Student: The target is a RiboL-PSP-HEPN domain-containing protein from Cyanophyceae. Its sequence is: MKNREVMRAKQKLDNLFEKVNHLPDDNELKAHWARYLCILVSGFIENSVRAIYSQYAKNKAIPNIANFVERKLDDLQNPKMEKILQLTGAFSLQWESNLRKATEGELKDAIDSIVANRNNIAHGQDVGITYATIKDYYEKAFKVIQMIENQCNP

The starting design, a 70-residue minibinder, is: MSREEIVEIFMKAFNLSEDFAESLFSLIFGIPPDRKDAIVSEETFKKKIRKLRDFLKENGYDTSVLDKYL

Structure prediction before any mutation:
């Protein structure tokens, strides 16, 4: 991962996961932290995808158009994998096709599950996501984020 | 107006590569990139170009290059 904004956010989130990891699995606070981590991981996906494509635009266009593209990327809100793939396709049909194939299955399911759980939490619904589950989803989501950066900055 | 016409406008107006001008088209109009035969009404084109111009003005960029398309 070369994007500085993504690296900084990743490091912050890794540190928080490590602190929560030390809580006993049957601890009530660990369950509350798992729900909060779900919200943070959803935001991490959104912000990372936005940061990577914003940097790509800055590398390809003069500042006026690059800044406009960055503004358009702010429209990305809590994206599930299909929304991410549509955005990827706006930059390259080949990138979209390759990313779709590479993420079908576990990686897509992880991203979609993070966002679905986040939406339920935001609406005040009871969500039973565990620390172990959100940790697994986080690792899978980061693999997708790395794939996106590798397409933009091979 | 055709996808090709609008992409050429973006290339000329902003000195963009064809690949990035295609990307800009897809982002501005929300049209999937596999729709090579996409047609945009003049009304929709001007609406989107006005939004681009307004953004550029708010951020202190010259907008005169867009005047002939509005």
């Amino acid at each position: 991962m070369k994007n500085r904004e993504v690296m900084r956010a990743k490091q912050k989130l890794d540190n928080l996961f490590e602190k929560v990891n030390h809580l006993p699995d049957d601890n009530e606070l660990k369950a509350h932290w798992a729900r909060y981590l779900c919200i943070l991981v959803s935001g991490f996906i959104e912000n990372s995808v936005r940061a990577i494509y914003s940097q790509y635009a800055k590398n390809k266009a003069i500042p006026n158009i690059a800044n406009f593209v960055e503004r358009k990327l702010d429209d990305l809100q809590n994206p599930k994998m299909e929304k991410i793939l549509q955005l990827t396709g706006a930059f390259s049909l080949q990138w979209e096709s390759n990313l779709r194939k590479a993420t079908e299955g576990e990686l897509k399911d992880a991203i979609d599950s993070i966002v679905a759980n986040r939406n339920n939490i935001a609406h005040g619904q009871d969500v039973g996501i565990t620390y172990a589950t959100i940790k697994d989803y986080y690792e899978k989501a980061f693999k997708v984020i790395q794939m996106i950066e590798n397409q933009c900055n091979p | 107006m055709s996808r090709e016409e609008i992409v050429e406008i973006f290339m000329k107006a902003f000195n963009l590569s064809e690949d990035f001008a295609e990307s800009l088209f897809s982002l501005i109009f929300g049209i999937p990139p596999d729709r090579k035969d996409a047609i945009v009404s003049e009304e929709t084109f001007k609406k989107k170009i006005r939004k681009l111009r307004d953004f550029l003005k708010e951020n202190g960029y010259d907008t005169s290059v867009l005047d002939k398309y509005l």

Where on the target does it sit?

Tutor: On a mostly helical site formed by target residues from Y56 to K72 and from L87 to L93. All structures and binding outcomes here come from computation, not from experiment. Each trial makes one mutation in the template, the best design so far, and is compared with it.

Student: What does F55S do in the binder's third helix?

Tutor: Predicted affinity is far lower. F55 rests against the target's N67, F68 and R71, whereas the serine variant has no reliable pose. A small polar side chain probably cannot replace the ring's broad packing surface.

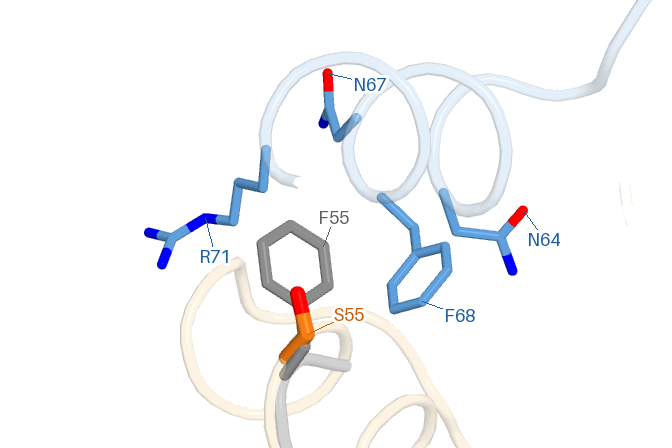
F55S near target N67, F68 and R71, with the old side chain gray, the new one orange and target residues blue. Dashes in these pictures mark polar contacts in a single prediction; the text goes by what most predictions agree on, which may be fewer bonds.

Student: And F14N, in the first helix?

Tutor: It makes a much poorer predicted binder. F14 covers the target's I65, and with asparagine the complex is uncertain. A polar amide is presumably a poor partner for that hydrocarbon side chain.

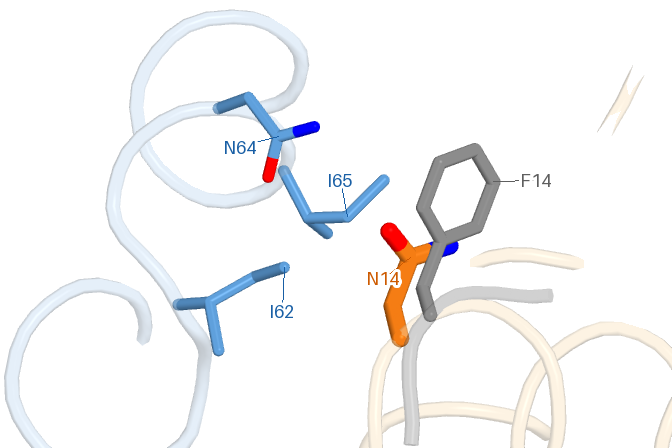
F14N beside target I62, N64 and I65.

Student: How does S26M fare in the second helix?

Tutor: Its predicted affinity is much lower. S26 lies against the target's A90, where the longer methionine may lack room, though the variant cannot be placed well enough to tell.

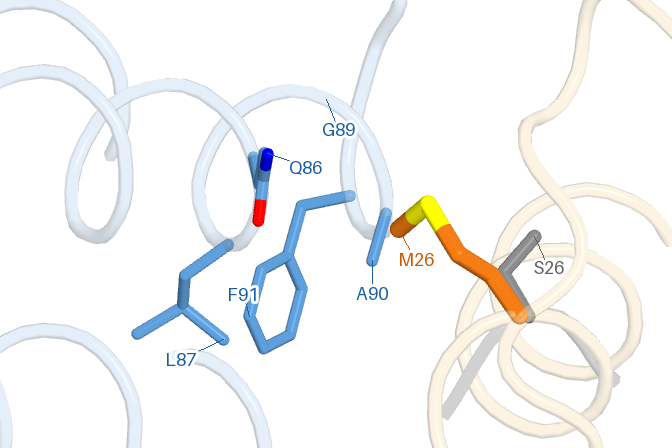
S26M laid onto the template's pose, near target G89, A90 and F91.

Student: What about S23T, a turn earlier?

Tutor: This is a better predicted binder and becomes the template. S23 touches the target's F91 and hydrogen-bonds to the backbone of A90 and F91. Threonine keeps the A90 bond and the F91 packing, loses the F91 bond, and adds packing against A90. The binder's L27 also loses touch with F91. The extra methyl group may fill the space well enough to outweigh those losses.

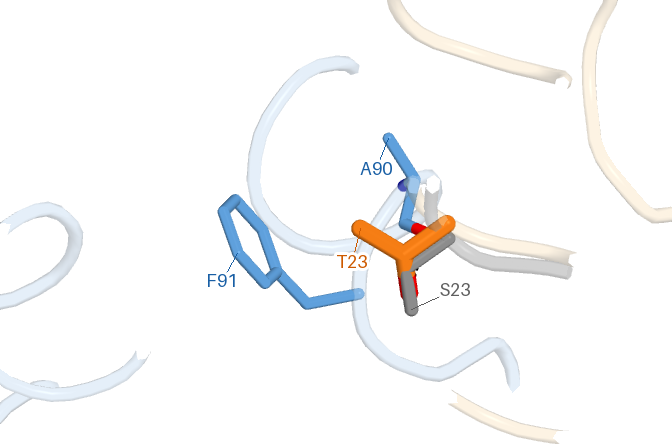
S23T with target A90 and F91.

Student: Does K51D, a charge reversal in the third helix, matter?

Tutor: Predicted affinity is about the same, and the template keeps K51. Neither side chain makes steady contact with the target, which probably explains the indifference.

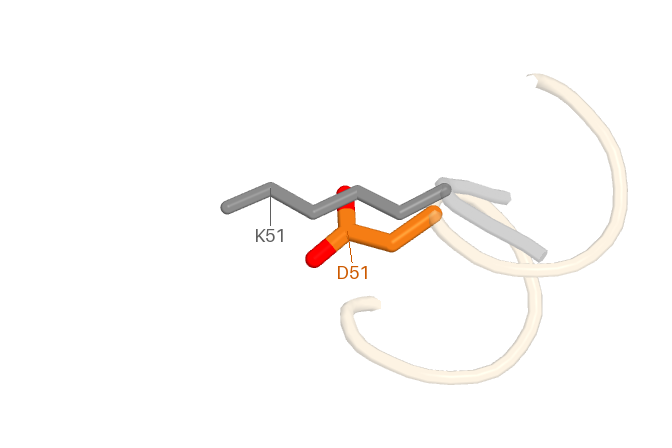
K51D, with no target residue close enough to draw.

Student: What happens with T23F?

Tutor: The result is a far poorer predicted binder. T23 fits against the target's A90 and F91, but phenylalanine yields no dependable pose. Its ring has no hydroxyl to offer the A90 backbone and is probably too large.

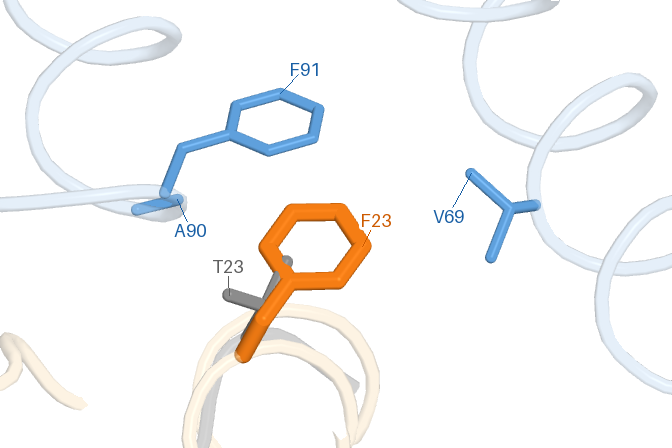
T23F near target V69, A90 and F91.

Student: And T23Y?

Tutor: Predicted affinity is again far lower, and the binder's placement is unclear. Tyrosine has a hydroxyl, but carries it much farther out than threonine does. Both aromatic results suggest that the space beside the target's A90 and F91 suits a small residue.

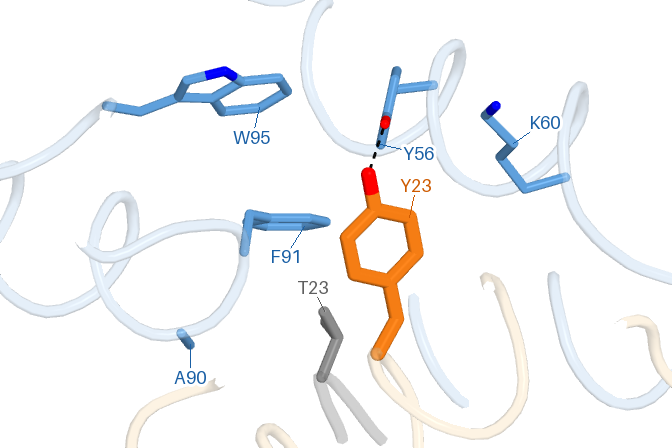
T23Y among target Y56, K60, A90, F91 and W95.

Student: What does P33R do, in the loop after the second helix?

Tutor: Predicted affinity is far higher, so the template now carries S23T/P33R. Proline touches the target's G89, A90 and L93. Arginine lies against F91 and L93 and hydrogen-bonds to the backbone of A90 and F91. Elsewhere, the binder's L52 gains contact with target I65. A longer, more flexible side chain may fit this end of the target helix better.

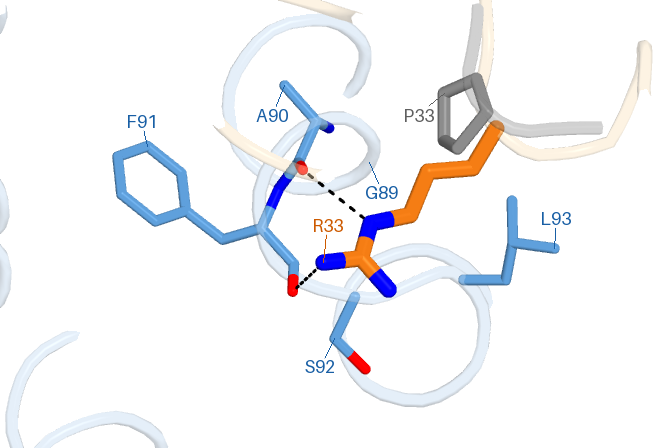
P33R beside target A90, F91 and L93.

Student: How about T63S, in the loop after the third helix?

Tutor: It leaves predicted affinity essentially unchanged, and T63 stays. Neither residue steadily touches the target, so the missing methyl seems unimportant.

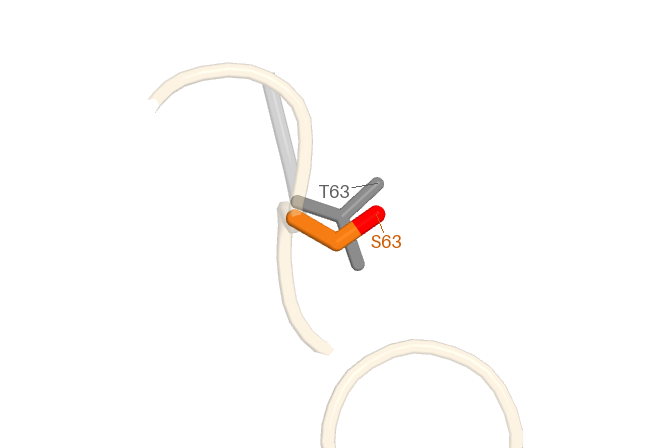
T63S, with no target residue within drawing range.

Student: And Y69F, in the binder's fourth helix?

Tutor: It is a comparable predicted binder and is not carried forward. Neither ring has a lasting target contact. The contact between binder L52 and target I65 disappears, apparently at little cost.

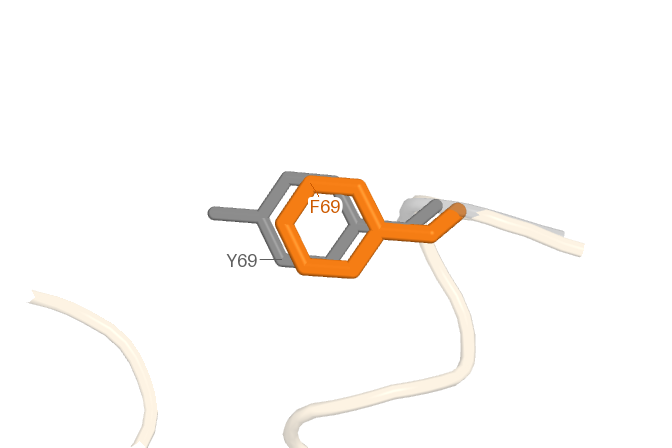
Y69F, with no target residue near enough to show.

Student: Back in the earlier loop, what comes of R33D?

Tutor: A much poorer predicted binder, with no trustworthy pose. Aspartate cannot donate arginine's hydrogen bonds to the target's A90 and F91, and offers L93 little nonpolar surface. Its negative charge may also sit badly near backbone carbonyls.

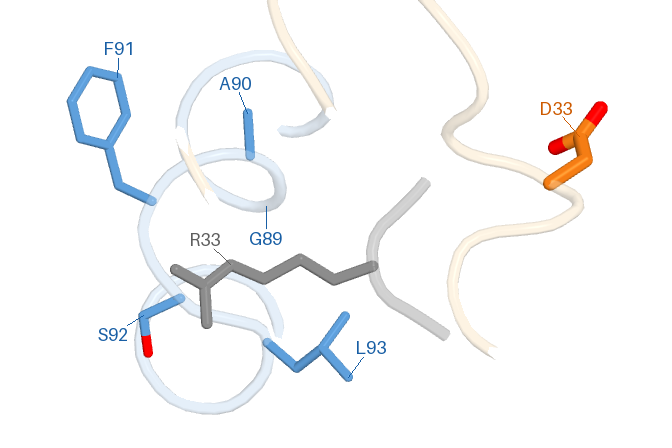
R33D laid onto the template's pose, near target A90, F91 and L93.

Student: What about R33L?

Tutor: Predicted affinity is about level, so the template keeps R33. Leucine gives up the backbone hydrogen bonds and nestles against the target's G89, A90, S92 and L93, while binder L52 loses contact with target I65. Neither those bonds nor a positive charge seems essential, then. Arginine and leucine both extend nonpolar surface farther than proline or aspartate, which could explain the pattern.

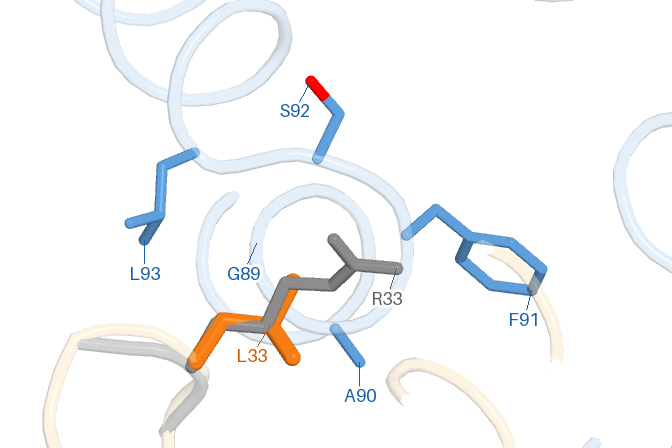
R33L with target G89, A90, S92 and L93.

Student: How does L24Y turn out, in the second helix?

Tutor: Predicted affinity is much lower. L24 sits against the target's I65 and F68, and the tyrosine variant has no well-defined placement. That hydrophobic patch may not accommodate a larger ring with a polar tip.

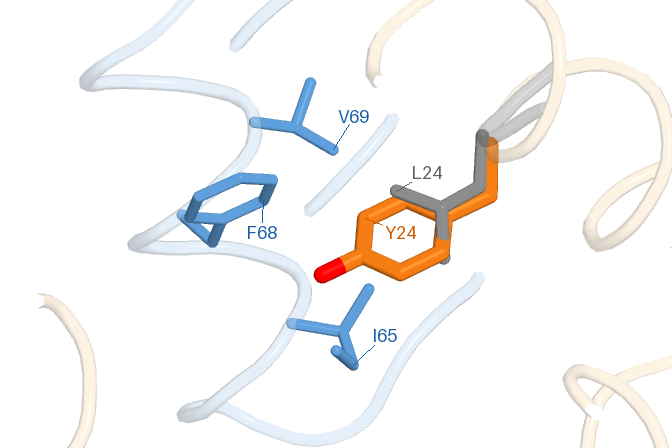
L24Y laid onto the template's pose, beside target I65, F68 and V69.

Student: And L52P, in the third helix?

Tutor: That gives a far poorer predicted binder. Leucine touches the target's I65 and F68, and proline keeps only F68. Other binder residues shift too: L56 moves from target N64 to I65, F55 and N59 pick up target N64, L24 loses target I65, and Y61 loses target P63. Proline lacks the backbone NH used in helical hydrogen bonding, so it may distort the helix and disturb its neighbors.

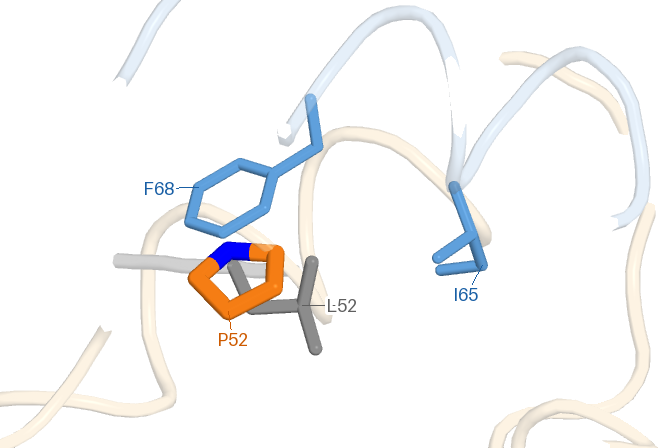
L52P with target I65 and F68.

Student: What is the effect of L27Y, in the second helix?

Tutor: Far lower predicted affinity. L27 bridges the two parts of the site by touching the target's V69 and A90. With tyrosine the arrangement is uncertain, perhaps because the ring crowds that junction.

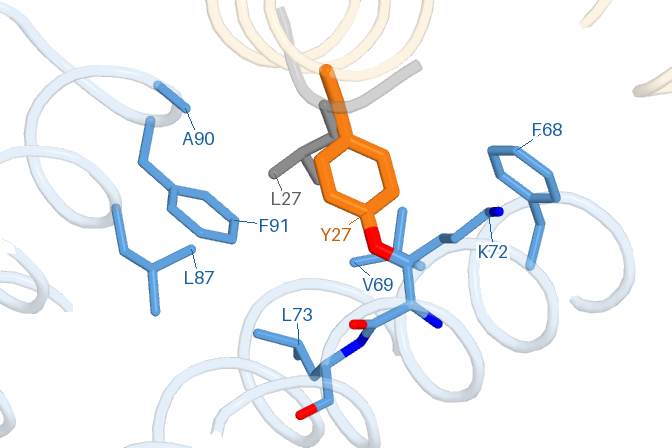
L27Y among target F68, V69, K72, L87 and A90.

Student: And L16R, in the loop after the first helix?

Tutor: The variant is a much poorer predicted binder and cannot be reliably positioned. L16 covers the target's A61, whose small nonpolar side chain probably offers little to a long, charged partner.

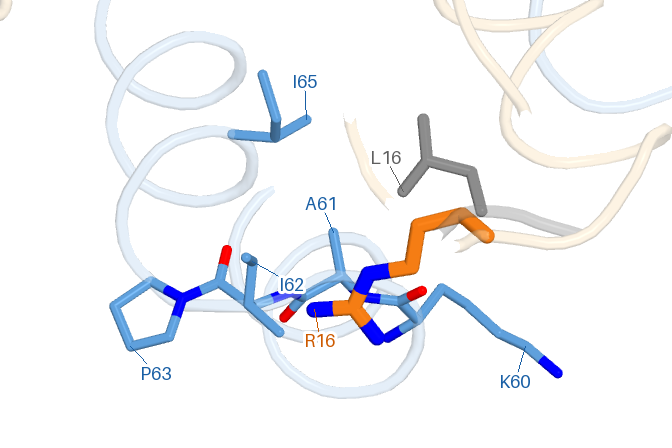
L16R laid onto the template's pose, near target K60, A61 and I62.

Student: Which design is best overall?

Tutor: S23T/P33R, a far better predicted binder than the start, with a confidently modelled interface. Its sequence is: MSREEIVEIFMKAFNLSEDFAETLFSLIFGIPRDRKDAIVSEETFKKKIRKLRDFLKENGYDTSVLDKYL

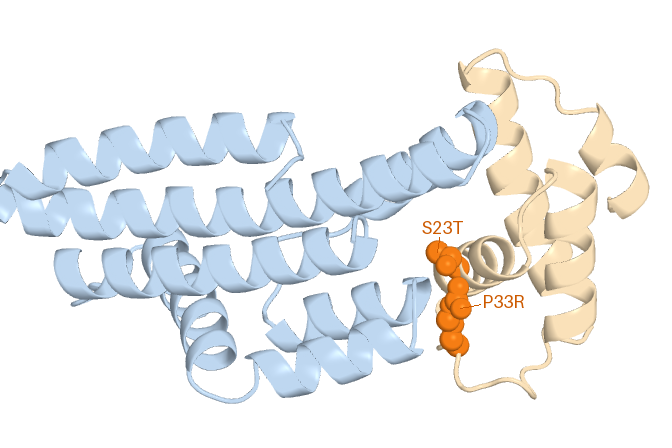
The whole final complex, with the target pale blue, the binder pale orange and the S23T/P33R side chains as orange spheres.

Student: So what does this target want from a binder?

Tutor: The predictions favor a hydrophobic face over the target's A61, I65, F68 and V69, with phenylalanine at binder positions 14 and 55 and leucine at 16, 24, 27 and 52. Each is compared with just one alternative, so other residues might also serve. The binder's F20, I28, D34, L56 and Y61 also contact the target, but no trial tests them.

Around the target's A90 and F91, the predictions favor small hydroxyl-bearing binder residues, threonine at 23 and serine at 26, with arginine or leucine at 33 reaching target L93. Binder positions 51, 63 and 69 lie off the interface and tolerate the mutations tried.

The changes to avoid, by these predictions, are aromatic rings at binder position 23, tyrosine at 24 or 27, methionine at 26, aspartate at 33, proline at 52, and polar or charged replacements like those tried at 14, 16 and 55.